# Side-chain swaps in a minibinder for an actinomycete CBM6 protein

The target is a CBM6 domain-containing protein from Actinomycetes.

Target sequence: MGIGFYRSPQVPWATGGQGAVRYEAENAAISRGVAESNHARFSGTGFVNYDNAAGSYVQWTVNAAAAGAATLRLRYANGTTTGRPMDIAVNGTTAAAGVAFDGTGAWTTWQTRTLTVNLNAGTNTVRATATTAGGGPNVDYIEIQR

Starting binder: QGYDGLSVAELRQRIRDAEAVMARSVRRARRRRGGRPVTLREAVDPQDIANVERVKRRLRRAIAAQQ

Co-folded model of the target and the binder:
């Protein structure tokens, strides 16, 4: 056995999308923010522009087939020169505090912040909450990869 | 819009907070320019100016809804 089967290097999330799931911010729960599409190069139908207030957030509902670690990628733009840090919480518990979302050079320049989070089997919440009075960056989506 | 359930006092404080963010940005920009006058548009990104005005409008509507 073990005959004509070849395994490429393990990149399950990159092959046909089977391991990676994208959750658009404009389709998530938004508190103190607005879905917009007035800057180019976003994915889907828009992005969330956070109100300039601490406590503004986007919350996604994320499903996982099994409990365990996952790579979370958050796509954002920050056209200013001032950082817009956020706390990332999973199921109401902070997974990463004060995550940096520094200037990207333009509101049309999108970058990705990558974290490792732990998910439960089944339904999880992921919340990105602005921690300063400047609010958050413009947030396009998250991707969950296992 | 995420501001429901706050008292009028809390809503008014959030308006003051939003205005203070703009004032701090202008002061910071003036410091970088050696104390020379700096307009709001020179100190603050246009998206942030529009955001603060939107937030103030939302907060005023929330206050009015509690009349």
């Amino acid at each position: 056995m073990g005959i004509g089967f070849y395994r490429s290097p393990q990149v399950p999330w990159a092959t046909g999308g089977q391991g990676a799931v994208r959750y658009e911010a404009e389709n998530a729960a938004i508190s103190r923010g607005v879905a917009e599409s007035n800057h180019a190069r976003f994915s889907g139908t828009g992005f969330v522009n956070y109100d300039n207030a601490a406590g503004s957030y986007v919350q996604w509902t994320v499903n996982a087939a099994a409990a365990g670690a996952a790579t979370l990628r958050l796509r954002y733009a920050n056209g200013t020169t001032t950082g817009r840090p956020m706390d990332i919480a999973v199921n109401g518990t902070t997974a990463a505090a004060g995550v940096a979302f520094d200037g990207t050079g333009a509101w049309t320049t999108w970058q990705t912040r990558t974290l490792t989070v732990n998910l439960n089997a089944g339904t999880n919440t992921v919340r990105a909450t602005a921690t300063t009075a400047g609010g958050g960056p413009n947030v396009d989506y998250i991707e969950i990869q296992r | 819009q995420g501001y429901d359930g706050l008292s009028v006092a809390e809503l008014r404080q959030r308006i003051r907070d939003a205005e203070a963010v703009m004032a701090r940005s202008v002061r910071r920009a003036r410091r970088r320019r050696g104390g020379r006058p700096v307009t709001l548009r020179e100190a603050v990104d246009p998206q942030d100016i529009a955001n603060v005005e939107r937030v103030k409008r939302r907060l005023r509507r929330a206050i009015a809804a509690q009349q």

All structures here are modeled, and every effect on binding is a computed estimate that no experiment has tested.

## The two helices and the N-terminal loop

The first variant is N51D+R54S, in binder helix 2. N51 hydrogen-bonds to target N49, N52 and the Y50 backbone, while R54 rests on target V34 and forms a salt bridge with target D51. The pair is predicted to be strongly deleterious, and no reliable bound structure emerges. Adding an acid near target D51 while removing its positive partner may be the cause.

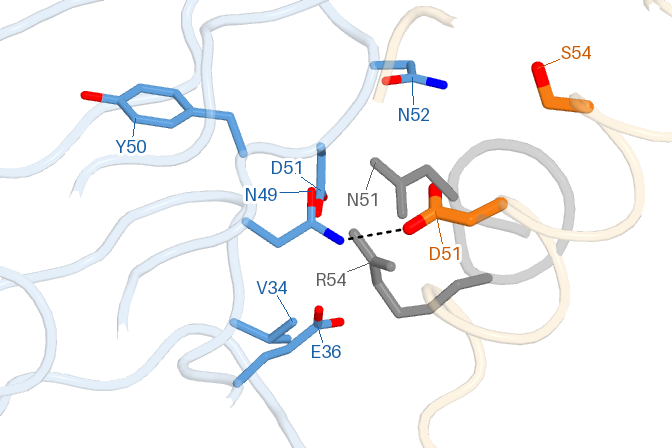
N51D+R54S near target N49, Y50, D51 and N52, with old side chains gray, new ones orange and target residues blue. Only one of the repeated predictions is pictured each time, with dashes for its possible hydrogen bonds; some don't hold up in repeat predictions, and the text doesn't count them.

A18M replaces a helix 1 alanine that has no consistent target contact. It scores above the starting design and becomes the incumbent, the design on which further swaps are made. The methionine only grazes target N52, so the contacts say little about the gain.

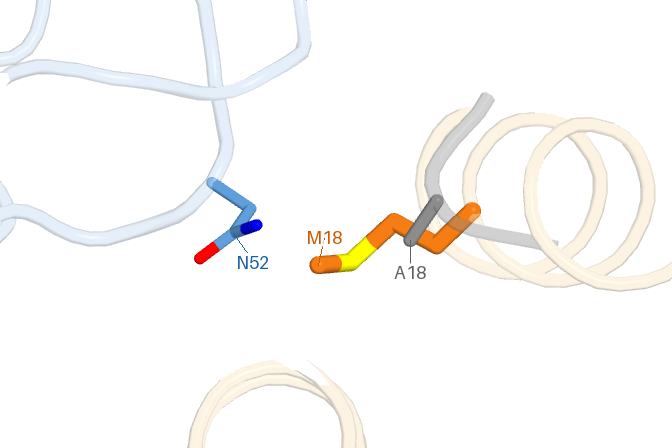
A18M beside target N52.

G2V+G5D alters the binder's N-terminal loop, where the G2 backbone hydrogen-bonds to target R32 and G5 makes no regular contact. The predicted effect is negative. D5 forms a salt bridge with target R32, but V2 loses the backbone bond, possibly because valine restricts a flexible loop.

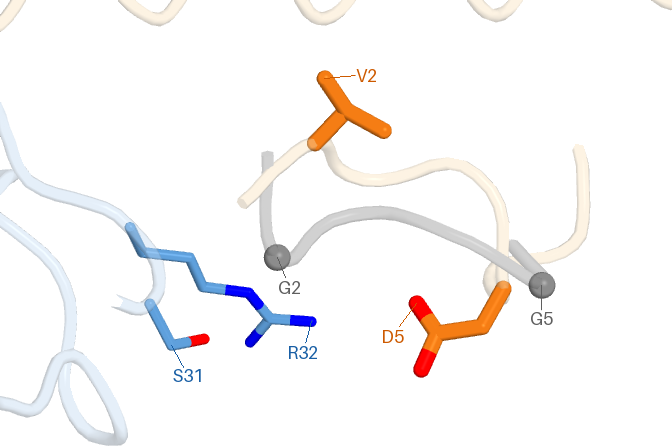
G2V+G5D with target S31 and R32.

G2V+I15L+E53R pairs the same swap at G2, the backbone partner of target R32, with changes at two helix positions that do not engage the target. It scores far below the incumbent. The model cannot place the binder with confidence, and the blame cannot be divided among the swaps.

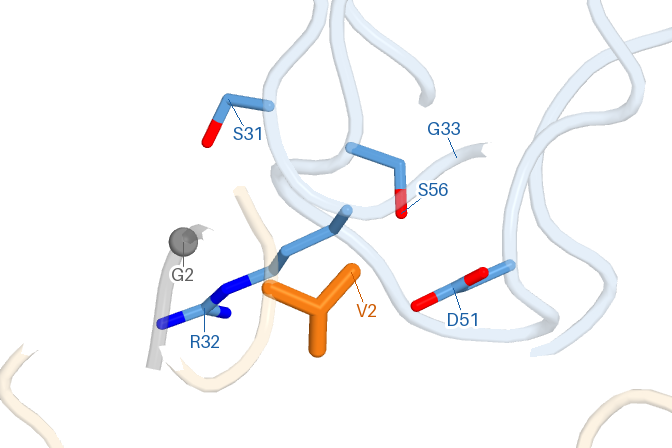
G2V, laid onto the incumbent's pose, near target S31, R32 and G33.

R14H replaces a helix 1 arginine whose positive charge lies close to that of target R32. It is predicted to be very harmful, leaving no dependable pose. Relieving repulsion would ordinarily help, so the contacts do not explain this.

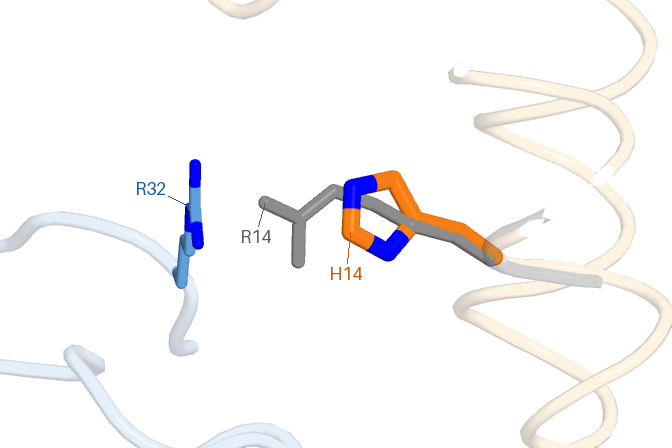
R14H, laid onto the incumbent's pose, beside target R32.

G2V alone again replaces the glycine bonded to target R32. This variant is greatly inferior by the score. V2 now lies against R32, while binder Y3 loses both its packing there and its hydrogen bond to target D51. In this setting, valine seems to displace its neighbor.

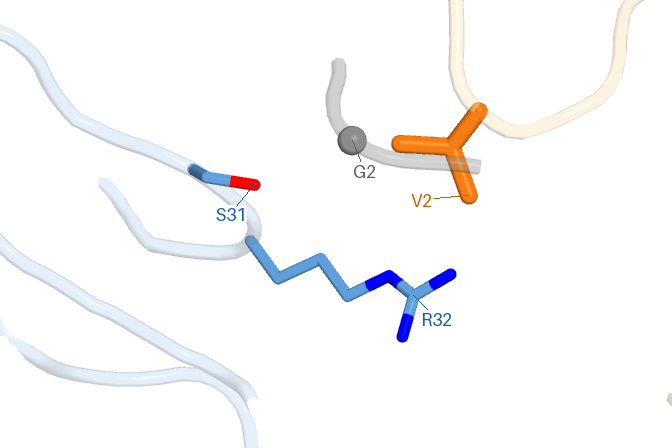
G2V with target S31 and R32.

I15L exchanges isomers at a helix 1 position with no lasting target contact. Its predicted effect is strongly negative. The leucine also stays clear of the target, yet binder G2 releases target R32 and binder V55 leaves target D51. Binder R14 and D48 gain packing on target A53 and N52, respectively. A change in internal packing may have shifted how the binder sits.

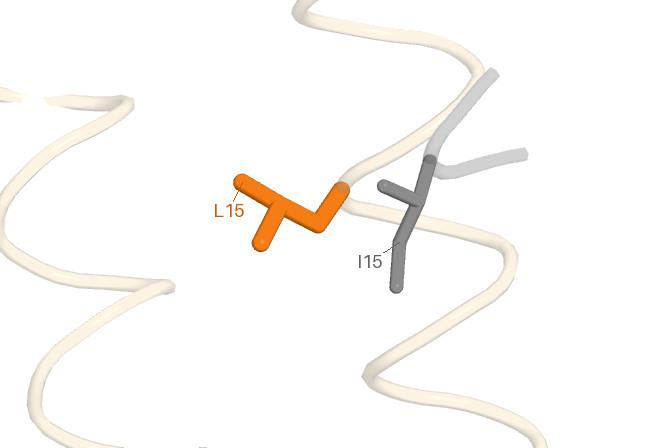
I15L, with no target residue close enough to draw.

## Contacts around target W107 and D51

Y3P+D45N+R54K changes three contacting residues. Y3 packs against target R32 and hydrogen-bonds to D51, D45 lies against target T80 and W107 and hydrogen-bonds to the latter, and R54 meets target V34 and D51. The variant scores far below the incumbent, without a credible docked model. Proline removes the aromatic ring and the other swaps alter polar contacts, so any could contribute.

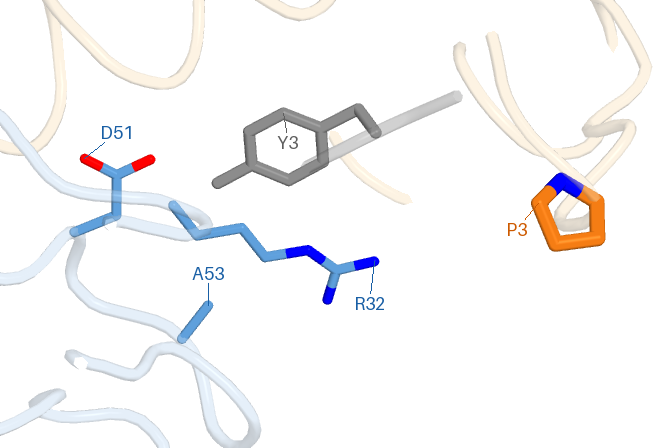
Y3P, laid onto the incumbent's pose, near target R32, D51 and A53.

D45K reverses the charge of the binder loop residue nestled against target T80 and W107. It is predicted to be highly deleterious, and the binding pose becomes uncertain. Lysine is longer and cannot accept a hydrogen bond from tryptophan, which probably makes it a poor fit.

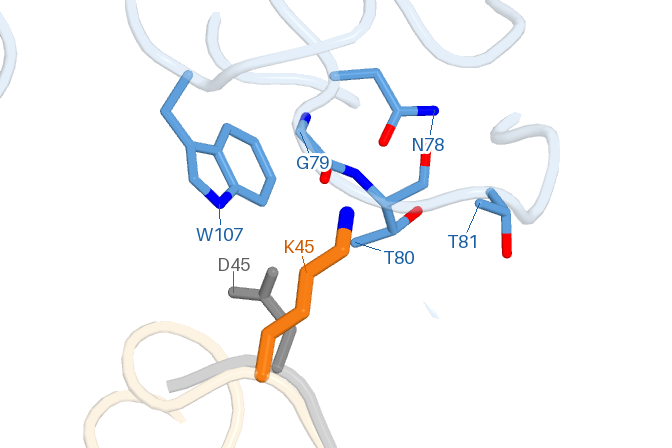
D45K, laid onto the incumbent's pose, near target G79, T80 and W107.

Y3N+R14H+V55Q replaces the tyrosine on target R32 and D51, the arginine near R32, and a helix 2 valine resting on target D51. The result is inferior by the score. Q55 keeps that packing and adds a hydrogen bond to target N52, but N3 and H14 hold no contacts and binder G2 loses its bond. The loop's lost grip likely outweighs the addition.

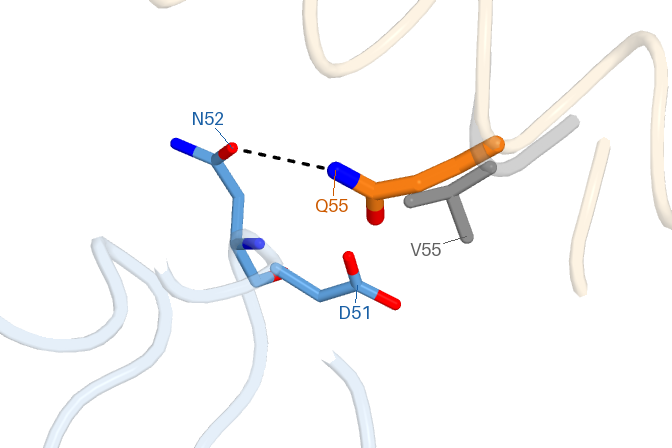
V55Q with target D51 and N52.

N51D by itself changes the binder amide that bonds to target N49, Y50 and N52. The predicted effect is severely negative, with no trustworthy pose, so this swap would suffice to explain the first variant's result. Aspartate cannot donate a hydrogen bond as asparagine does, and its charge may repel target D51.

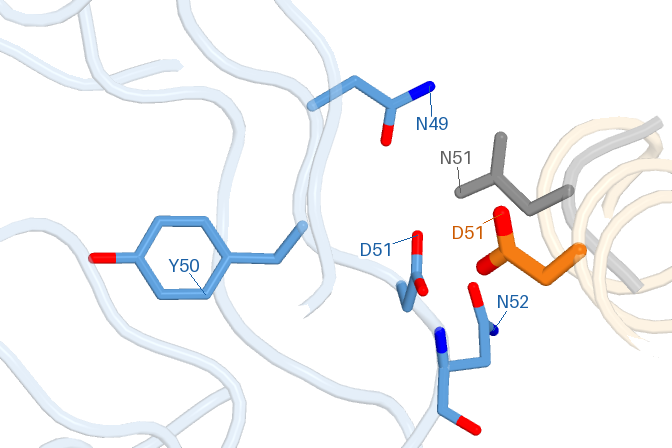
N51D, laid onto the incumbent's pose, among target N49, Y50, D51 and N52.

Q1G+Q47D replaces two glutamines. Q1 brushes target I30, S31 and R32, whereas Q47 hydrogen-bonds to target H39, N49 and N138 and packs against N49 and W107. The pair is predicted to be very harmful, and no convincing complex forms. Q47D is the likelier cause, since a short acid could hardly sustain that network, but it is not tested alone.

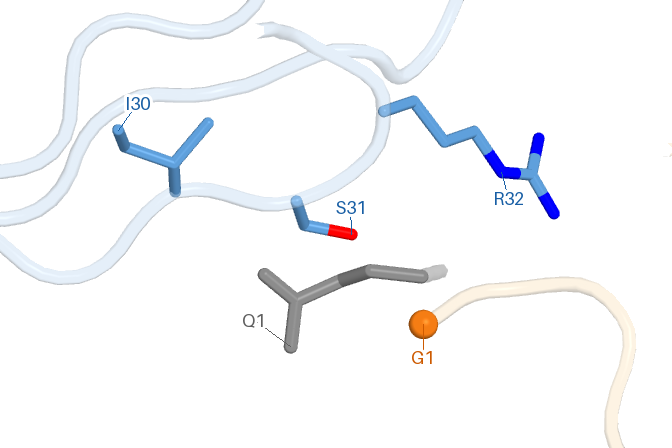
Q1G, laid onto the incumbent's pose, near target I30, S31 and R32.

## The surface around target R32

G2V+R14H+I15L changes the glycine bonded to target R32, the arginine near it, and the adjacent noncontacting isoleucine. The combination is predicted to be beneficial and becomes the incumbent, although each swap alone scores far lower than the design it was made on. H14 now packs against target R32 and D51 and hydrogen-bonds to D51, while V2 and L15 make no steady contact. Binder M18, V21 and D48 gain packing on target D51, A133 and N52, respectively, and binder V55 leaves D51. Together the swaps seem to let helix 1 settle against the target.

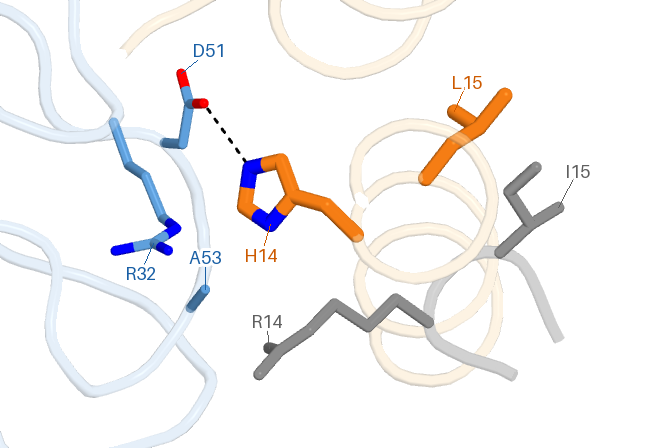
R14H+I15L with target R32, D51 and A53.

G5D+P37R alters two binder loop residues, neither in regular contact with the target. It is superior by the score, and both swaps carry forward. The new side chains do not engage the target either. Instead, binder Q1 packs against target N27 and I30, and binder V2 pairs backbones with target A28, while Y3 gives up its bond to target D51. The gain may come from this repositioned N-terminus, though neither swap can be singled out.

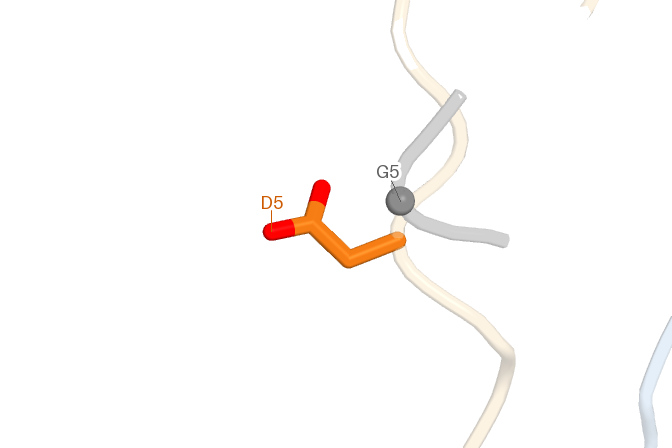
G5D, with no target residue close enough to draw.

L6A shortens a binder leucine that now rests on target R32. It scores below the incumbent. Alanine loses that contact, and the new contacts of binder Q1 and V2 disappear too, suggesting that leucine holds the terminal segment in place.

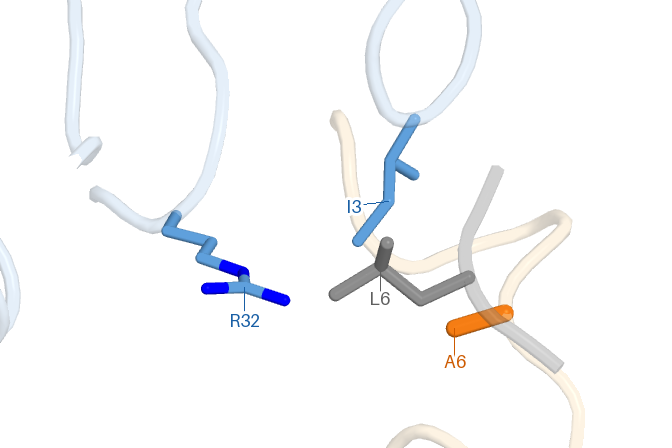
L6A with target I3 and R32.

## The helices facing target N52 and D51

L6T+D48Q+R54D replaces the leucine on target R32, the aspartate that bonds to target N52 and pairs with R84, and the arginine on target V34 and D51. It is predicted to be strongly deleterious, yielding no reliable pose. Both salt bridges are forfeited and an acid would face target D51, a plausible combined cause.

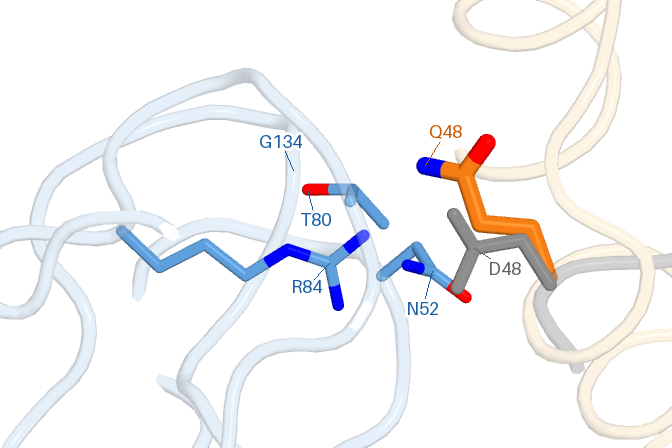
D48Q, laid onto the incumbent's pose, near target N52, T80 and R84.

H14F+R28A changes two helix 1 residues. H14 packs against and hydrogen-bonds to target R32 and D51, while R28 has no stable contact. The variant is markedly inferior by the score. F14 keeps the packing and reaches target A53, but cannot make the hydrogen bonds. Binder V2 also loses target A28, and binder M18 loses target D51. A polar ring probably suits this charged patch better, though R28A may contribute.

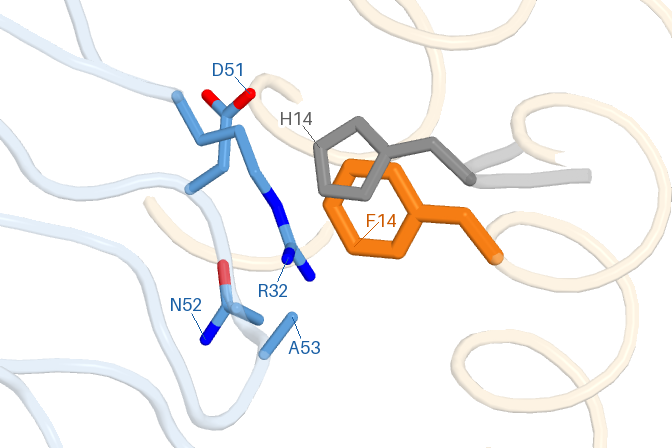
H14F with target R32, D51, N52 and A53.

## What the predictions favor

The best design carries G2V+G5D+R14H+I15L+A18M+P37R. It scores far above the start, and its interface is modeled with confidence.

Final binder: QVYDDLSVAELRQHLRDMEAVMARSVRRARRRRGGRRVTLREAVDPQDIANVERVKRRLRRAIAAQQ

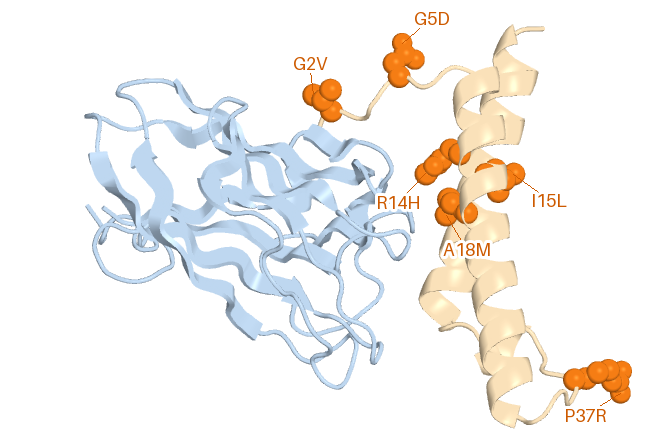
The final complex, with the target pale blue, the binder pale orange and the changed side chains as orange spheres.

The predictions favor a polar core on helix 2 and the loop before it. This means a short hydrogen-bond acceptor at binder D45 for target W107, and neutral amides at binder Q47 and N51 for the network around target N49. Binder D48 supplies an acid for target R84, and binder R54 a base for target D51. Support is most direct for D45 and N51, since the others change only in combinations.

On helix 1, the models favor a polar ring at H14 between target R32 and D51, provided V2 and L15 accompany it. Hydrophobic M18 and V21 rest on target D51 and A133. At the N-terminus, binder V2 and D4 pair backbones with target A28 and I30, Y3 covers target I30 and V34, and L6 provides hydrophobic bulk against target R32.

The predictions argue against lysine at binder position 45, an acid at 51 and trimming L6. They also caution against stripping the hydrogen bonds from H14 or Q47, or removing the salt bridges. Swaps here are best judged in context, because ones predicted to be harmful alone can be helpful together.